Designing a minibinder against an LppA-like lipoprotein

The starting design was a 72-residue minibinder aimed at an LppA-like lipoprotein from Pseudonocardiaceae. All structures and outcomes here were computed, not measured in an experiment.

Target: MKTPVLLAALLALTACSAQAPKASEVASLSTPANASASAGASASAAAKEERPRERLDMTPEDFEALQAPWRQCMAEHGMDQKGRAEPGRPEPAKEDVDKALVECESKDPLPPWEKDSTNPEAVDFANRVVQCLREKGVRYVEVVNEPGATMVSYAFGGPNNDPESITLGLDHVKECEIASSAK

Starting binder: MKLFRILDIQEYPDAYLVRVRAIDDPSEIYAVSVDKEDAKNPADLVRNVLNSLQESGEKVIIEVSSLLDFLR

Modelled complex:
Amino acid sequence: MKTPVLLAALLALTACSAQAPKASEVASLSTPANASASAGASASAAAKEERPRERLDMTPEDFEALQAPWRQCMAEHGMDQKGRAEPGRPEPAKEDVDKALVECESKDPLPPWEKDSTNPEAVDFANRVVQCLREKGVRYVEVVNEPGATMVSYAFGGPNNDPESITLGLDHVKECEIASSAK
Amino acid sequence: MKLFRILDIQEYPDAYLVRVRAIDDPSEIYAVSVDKEDAKNPADLVRNVLNSLQESGEKVIIEVSSLLDFLR
Repeated sequence: MKTPVLLAALLALTACSAQAPKASEVASLSTPANASASAGASASAAAKEERPRERLDMTPEDFEALQAPWRQCMAEHGMDQKGRAEPGRPEPAKEDVDKALVECESKDPLPPWEKDSTNPEAVDFANRVVQCLREKGVRYVEVVNEPGATMVSYAFGGPNNDPESITLGLDHVKECEIASSAK
Repeated sequence: MKLFRILDIQEYPDAYLVRVRAIDDPSEIYAVSVDKEDAKNPADLVRNVLNSLQESGEKVIIEVSSLLDFLR
């Protein structure tokens, strides 16, 4: 690729990664920047909260409690879905939705680690869950691992949305997830 | 194939309002209303939500969440 690099800070400035690449080290001239800026950046990073993470064994009440801060944050930015159902109410502008998602990101829960798409073992976990579900009689179930998705999951029902597979899948998925995570 | 997960289920006297979010695009949030007579169990609720989301014939799936357990 042509440059990359650039970075700019890297690129050259670029980097810092960007600015920091140091191989270039500094291709760029360092500014006589002040150490205060560094200290401020560190303090700012330290104040950032970790995102909450779902657990496989959450009850419905646990799940609702975990999501409540994110839903409250989104509602404070006008994303309350109740008002959007009425005729004549405008959909939020995309810019406003994007802003709310950025501002509320720290409260948006991460998936359970076992299903997180960044976990290299998530597909193997999902395969064990699907095998457990098939042993319990679910005829139509498959692992879903779509590019860009944040989690690996399962599709129930096959091409015709078989009602028995959906029913049995819903009845047993939590049990199978817990069993598949035990070892 | 497009994957959605349920964010919320609100109960009204005659219906459920189900909010879903696309897993690959968090800005895609939709609300689907399902009459209670068409959703007497969690599987029927899921089927009706799937049917409402599948407008172009592409397969849409719902990631199962613990919120569905309260309908049992």

The binder sat across a broad surface. On its first two strands, R5 and R21 formed salt bridges with target E54 and D108, while L7 and R21 lay against target W70. Its first helix set A43, V46 and R47 against target I166. Further along, binder I61 covered target V144 and A155, E63 paired with target K115, and V64 occupied a hydrophobic patch made by target F156, L170 and V173. The second helix reached target P60 and L170.

Every mutation below was in the binder, and each step was made on and compared with the baseline, the best design up to that point.

1. Bearing P42M/L50S, the binder was predicted to bind less strongly. In the first helix, P42 had only grazed target L170, and L50 target N161. The variant could not be placed reliably, so there were no new contacts to explain the loss. The starting design remained the baseline.

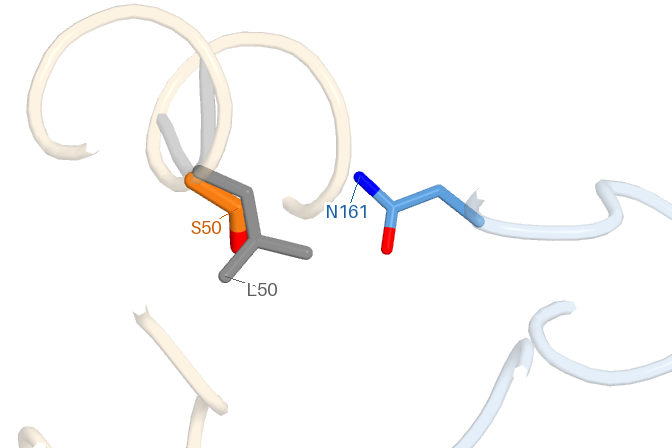
L50S near target N161, with the variant overlaid on the earlier pose (old side chain gray, new one orange, target residues blue). Dashes in these pictures mark polar contacts in a single prediction; only those that persist from model to model count as bonds in the text.

2. The S66P variant's predicted engagement with the target intensified. At the start of the second helix, serine had hardly reached target F63, whereas proline rested against the ring. The binder shifted, losing contacts that included L68 with target L170. Proline offers a nonpolar surface and fits well in a helix's first turn, either of which may have outweighed those losses. S66P was kept.

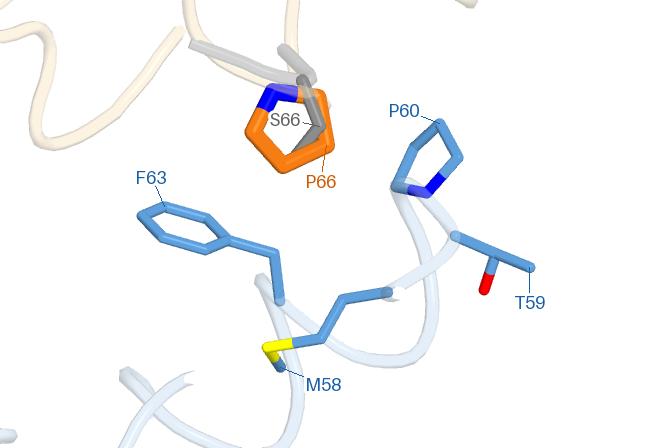
S66P beside target M58, T59, P60 and F63.

3. With R5V/R47K in place, the modelled binder underperformed the baseline. On the first strand, R5 had paired with target E54 and leaned on target M151; valine held no lasting contact. In the first helix, K47 still lay against target P163 and I166 and added a hydrogen bond to T167. The lost salt bridge was a plausible cause, but the pose also changed and neither mutation was tested alone. Both were dropped.

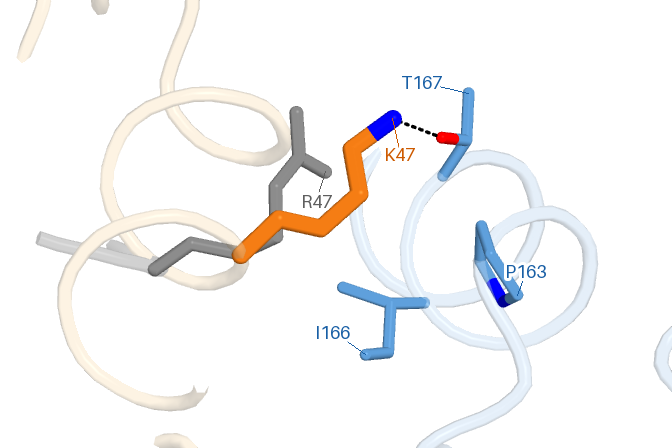
R47K with target P163, I166 and T167.

4. Under L17F, the computed interaction was essentially unaffected. On the second strand, leucine had just brushed target A85, and phenylalanine found no stable partner. The pose shifted, but the larger ring apparently had little to grip, and it was not kept.

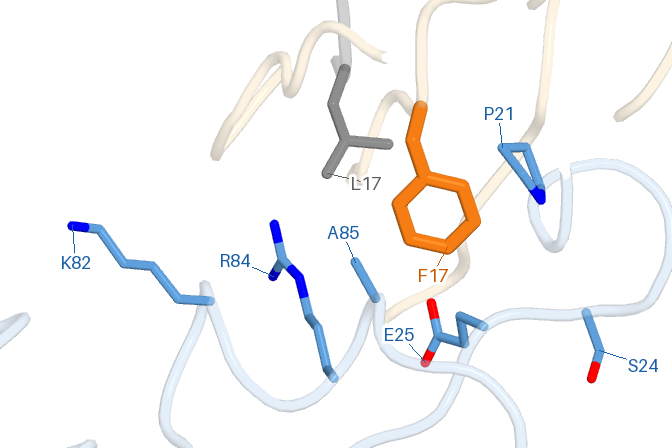
L17F in the vicinity of target K82, R84 and A85.

5. Bearing I23M/R72E, the binder was predicted to bind with about unchanged strength. In its loop, M23 preserved the packing against target A149 and M151 but lost a backbone hydrogen bond with T150. At the C-terminus, E72 gave up arginine's hydrogen bond to the target L170 backbone and sat near the like-charged target D171. New packing elsewhere, including M1 and I61 against target V144, may have compensated. The baseline stayed.

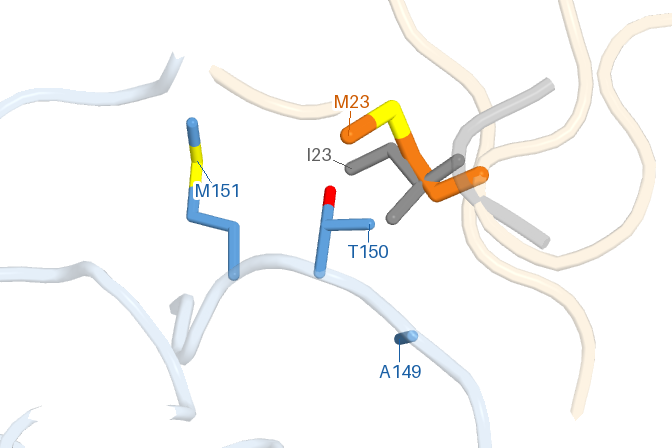
I23M next to target A149, T150 and M151.

6. The R72L variant's modelled engagement remained steady. The terminal hydrogen bond to target L170 disappeared again, and leucine made no persistent contact in its place. Together with step 5, this suggested that the bond contributed little. The mutation was set aside.

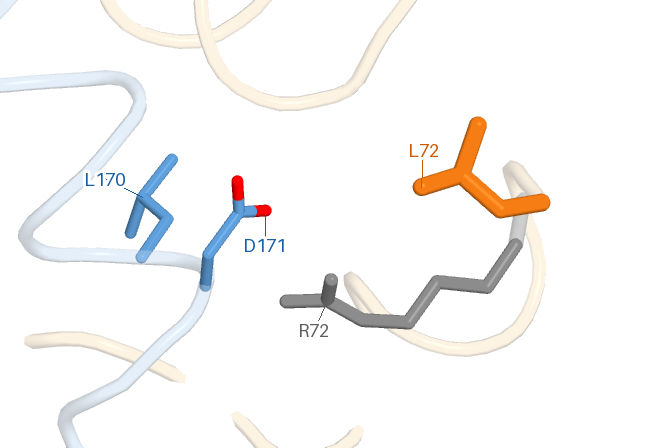
R72L near target L170 and D171.

7. With K59Y/I61V in place, the binder matched the baseline in the prediction. Loop residue K59 had hydrogen-bonded to the target G158 backbone and N161; tyrosine instead lay across target G158 and P159. On the fourth strand, the smaller V61 still met target A155. Packing seemed able to stand in for the polar contacts, but neither mutation was adopted.

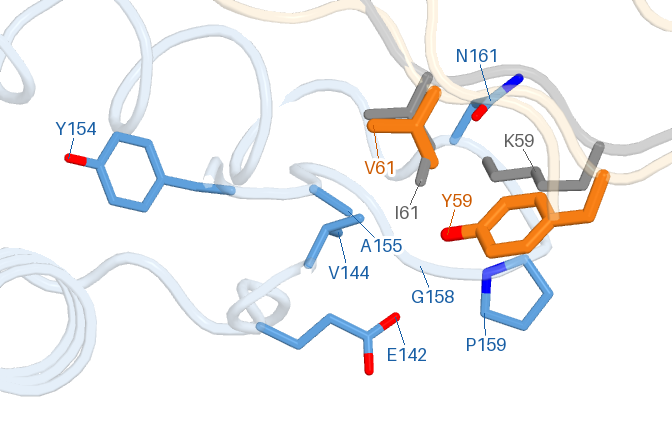
K59Y/I61V with target V144, A155, G158, P159 and N161.

8. Under D8P/R72G, the computed interaction was strongly disfavoured. D8, on the first strand, had packed and formed a salt bridge with target R71, while R72 had bonded to the target L170 backbone. No dependable pose emerged for the variant. Since position 72 had tolerated other changes, suspicion fell on D8P, which removed both a charge and a backbone NH from a strand, though it was not isolated. Both were rejected.

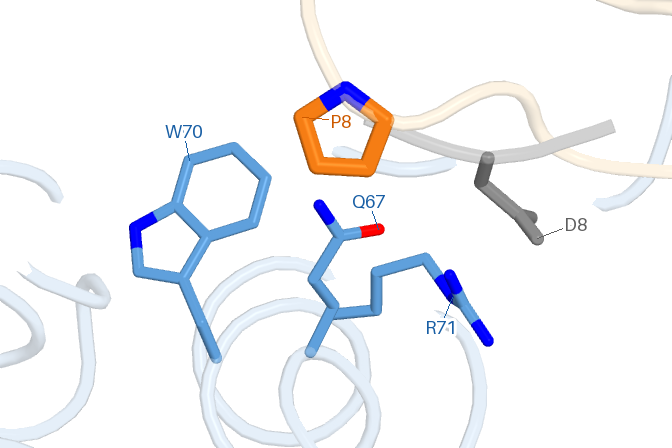
D8P near target Q67, W70 and R71.

9. Bearing I29W/L67S, the binder was expected to bind about as strongly as before. On the third strand, I29 had no stable contact in the baseline, while tryptophan reached target M74, M79 and K82 in a shifted pose. In the second helix, serine surrendered most of L67's contact with target F63 and E64. A gain and a loss may have cancelled, and the pair was not kept.

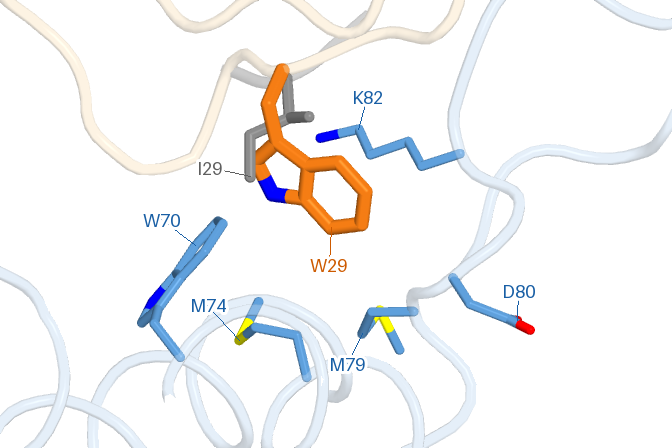
I29W among target W70, M74, M79 and K82.

10. The A43M/L50S variant's predicted engagement faded. In the first helix, A43 had rested on target T167, and L50 had skimmed target N161 and I166. The variant had no trustworthy pose to inspect. Methionine might have crowded the target helix, or serine might have weakened the binder's own; L50S was also present in step 1, but never alone. The baseline was retained.

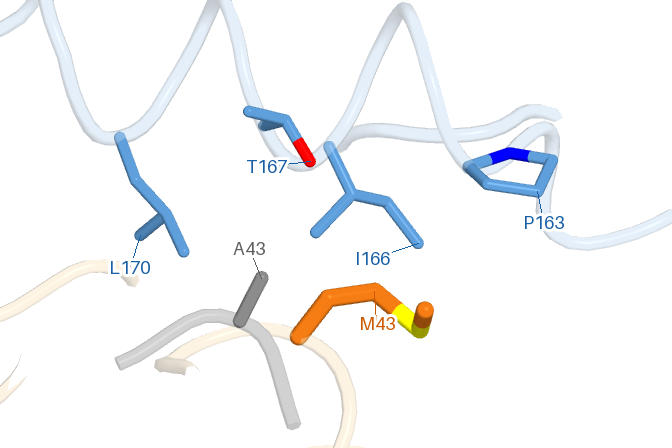
A43M facing target P163, I166, T167 and L170.

11. With A43G/D69E in place, the binder was predicted to outbind the baseline. Glycine reduced the first helix's packing at target T167 to a light touch along I166, T167 and L170. In the second helix, E69 kept aspartate's contact with target P60 and its salt bridge to K174. Elsewhere, binder R21 regained target W70, and L68 regained target L170. The mutated residues' own contacts did not explain the gain, though a smaller residue 43 or a longer acid could have let the interface settle. Both were carried forward.

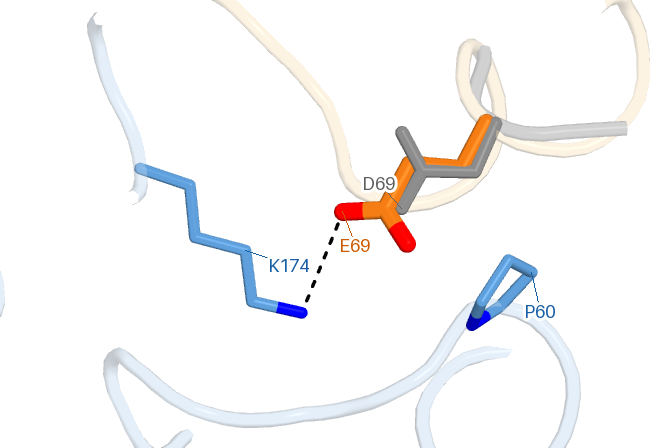
D69E with target P60 and K174.

12. Under V64P/F70Y, the computed interaction was strongly favoured. In the loop before the second helix, P64 held valine's contacts with target F156, L170 and V173 and added Y154. Within that helix, Y70 kept target P60 and E64, reached E61 and gained a hydrogen bond to E64. Binder P66 also picked up target M58, while D8 lost its packing against target R71. Proline may have stiffened the loop over the hydrophobic patch, and tyrosine's hydroxyl suited its acidic neighbours, but their shares could not be separated. Both joined the baseline.

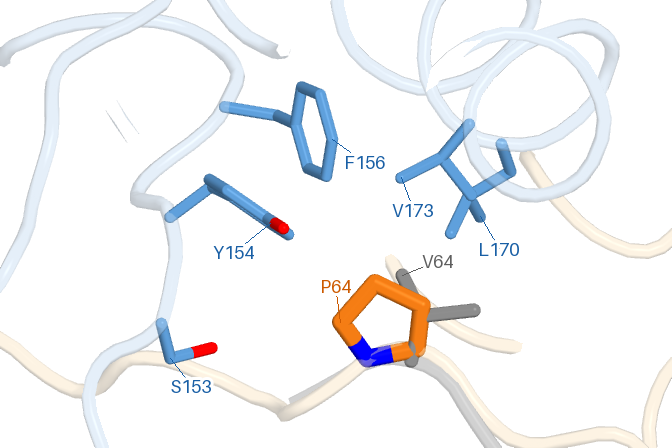
V64P against target Y154, F156, L170 and V173.

13. Bearing G43H/I61L, the binder was predicted to bind far less strongly. Histidine pressed on target T167 where glycine had scarcely touched, and L61 kept target A155 but lost V144. The pose shifted, separating binder I23 from target T150 and P66 from target M58. Bulk at position 43 may have displaced the binder, consistent with step 10, although losing the strand-friendly β-branch at 61 could also have mattered. Both were discarded.

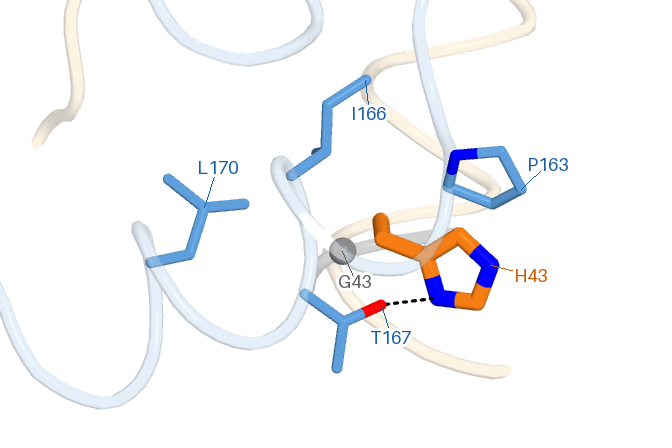
G43H opposite target P163, I166, T167 and L170.

14. The R47M/E69D variant's modelled engagement held steady. M47 lost arginine's hydrogen bond to the target N161 backbone but still covered P163 and I166, suggesting that packing was this position's main job. D69 retained target P60 and the K174 salt bridge. Either acid seemed to serve, which hinted at A43G as the useful part of step 11 without proving it. The baseline did not change.

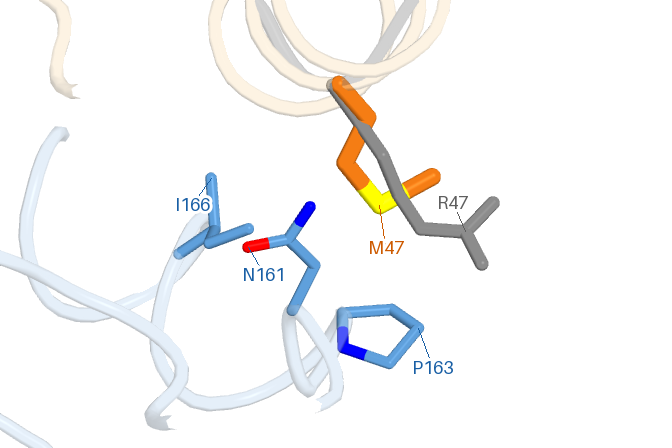
R47M by target N161, P163 and I166, with the old binder overlaid on the new pose.

15. With K59R/E63P in place, the binder was computed to match the baseline. Of these loop residues, R59 kept the bond to target G158 and exchanged the one to N161 for a salt bridge with E142. P63 lay against target M151 and S153, losing glutamate's salt bridge to target K115 and hydrogen bond to S153, but also removing a negative charge near target E177. These trades apparently balanced, and neither mutation was retained.

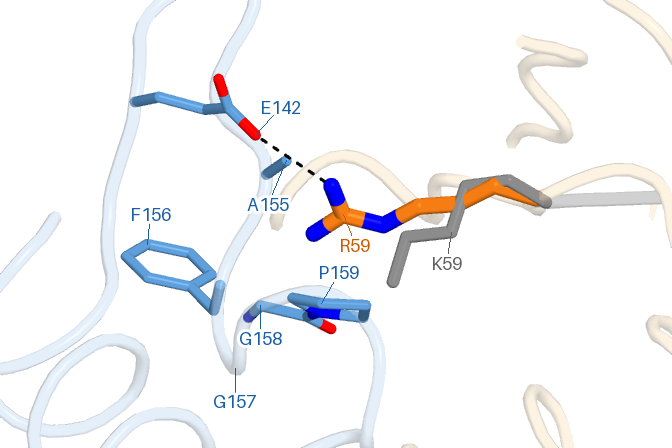
K59R near target E142, G158 and P159, with the old binder overlaid on the new pose.

16. Under L50R/I61M, the predicted interaction was disfavoured. L50 had simply rested against target N161; arginine added hydrogen bonds to it and to the backbone of target F156 and G158, while binder K59 lost its own bond to G158. M61 kept target A155 but lost V144, as leucine had. The new bonds may not have repaid the cost of confining a charge or of poorer packing at 61. The pair was dropped.

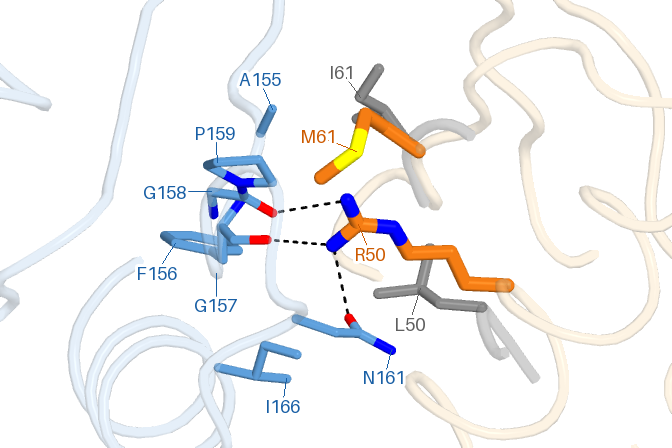
L50R/I61M alongside target A155, F156, G158 and N161.

17. Bearing L3V, the binder was predicted to bind with much the same strength. On the first strand, leucine had sat against target S153, whereas the shorter valine only grazed target V144, E146 and S153. The pose shifted and binder I23 gained backbone hydrogen bonding to target T150, possibly offsetting the loss. L3 stayed.

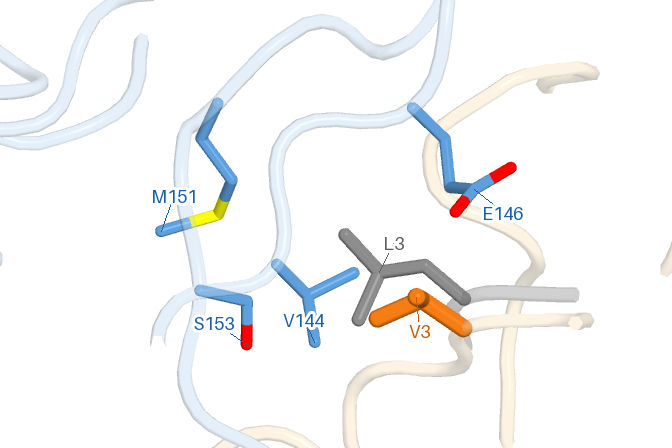
L3V near target V144, E146, M151 and S153.

18. The Y70K variant's computed engagement remained level. Lysine kept target P60, lost the packing against E61 and E64, and replaced tyrosine's hydrogen bond to E64 with a salt bridge. An aromatic ring thus seemed dispensable when the side chain could engage that acid another way. Y70 was left in place.

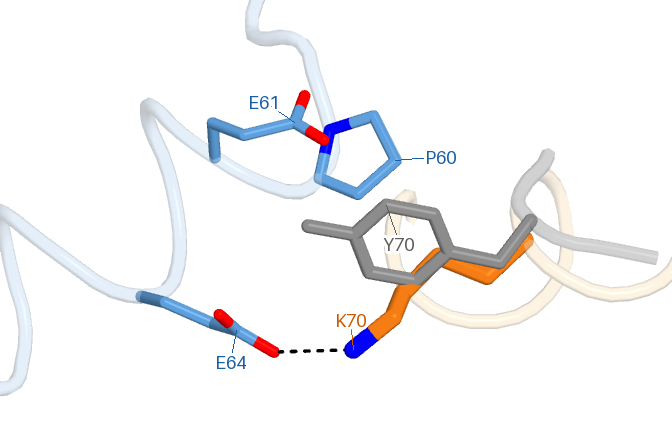
Y70K beside target P60, E61 and E64.

The best design was the one from step 12, carrying A43G/V64P/S66P/D69E/F70Y. It was predicted to bind far better than the starting design, with a confidently modelled interface.

Final binder: MKLFRILDIQEYPDAYLVRVRAIDDPSEIYAVSVDKEDAKNPGDLVRNVLNSLQESGEKVIIEPSPLLEYLR

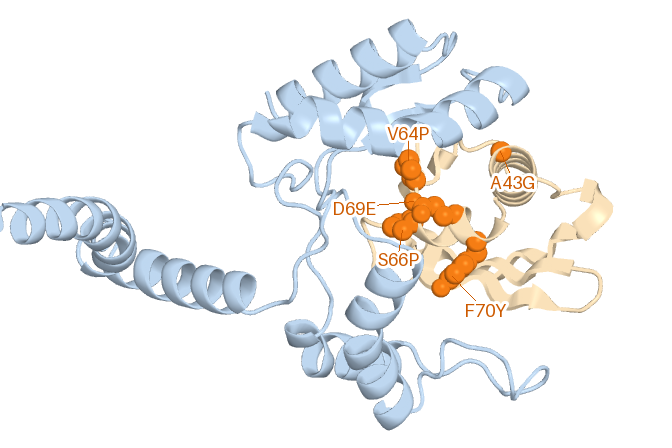
The whole final complex, with the target pale blue, the binder pale orange and the side chains changed from the start as orange spheres.

For this target, the predictions favoured rigid, nonpolar residues around the start of the binder's second helix. Proline at 66, against target F63 and M58, was the only gain traced to a single mutation. Proline at 64, on target Y154, F156, L170 and V173, was part of the largest gain. Nearby, they favoured an acid at binder 69 for target K174, and tyrosine or lysine at 70 to cover target P60 and engage E64.

The best-ranked models also kept binder R5 and R21 opposite target E54 and D108, L7 on target W70, and a long side chain at 47 over target P163 and I166. They had a tiny residue at 43, leucine at 50 and a β-branched residue at 61. Bulk at 43, serine or arginine at 50, leucine or methionine at 61, valine at 5 and proline at 8 all appeared in designs predicted to be weaker and looked best avoided, although each was tested only in a pair. Binder positions 3, 17 and 72 tolerated the single mutations tried, and extra hydrogen bonds were no guarantee of better predicted binding.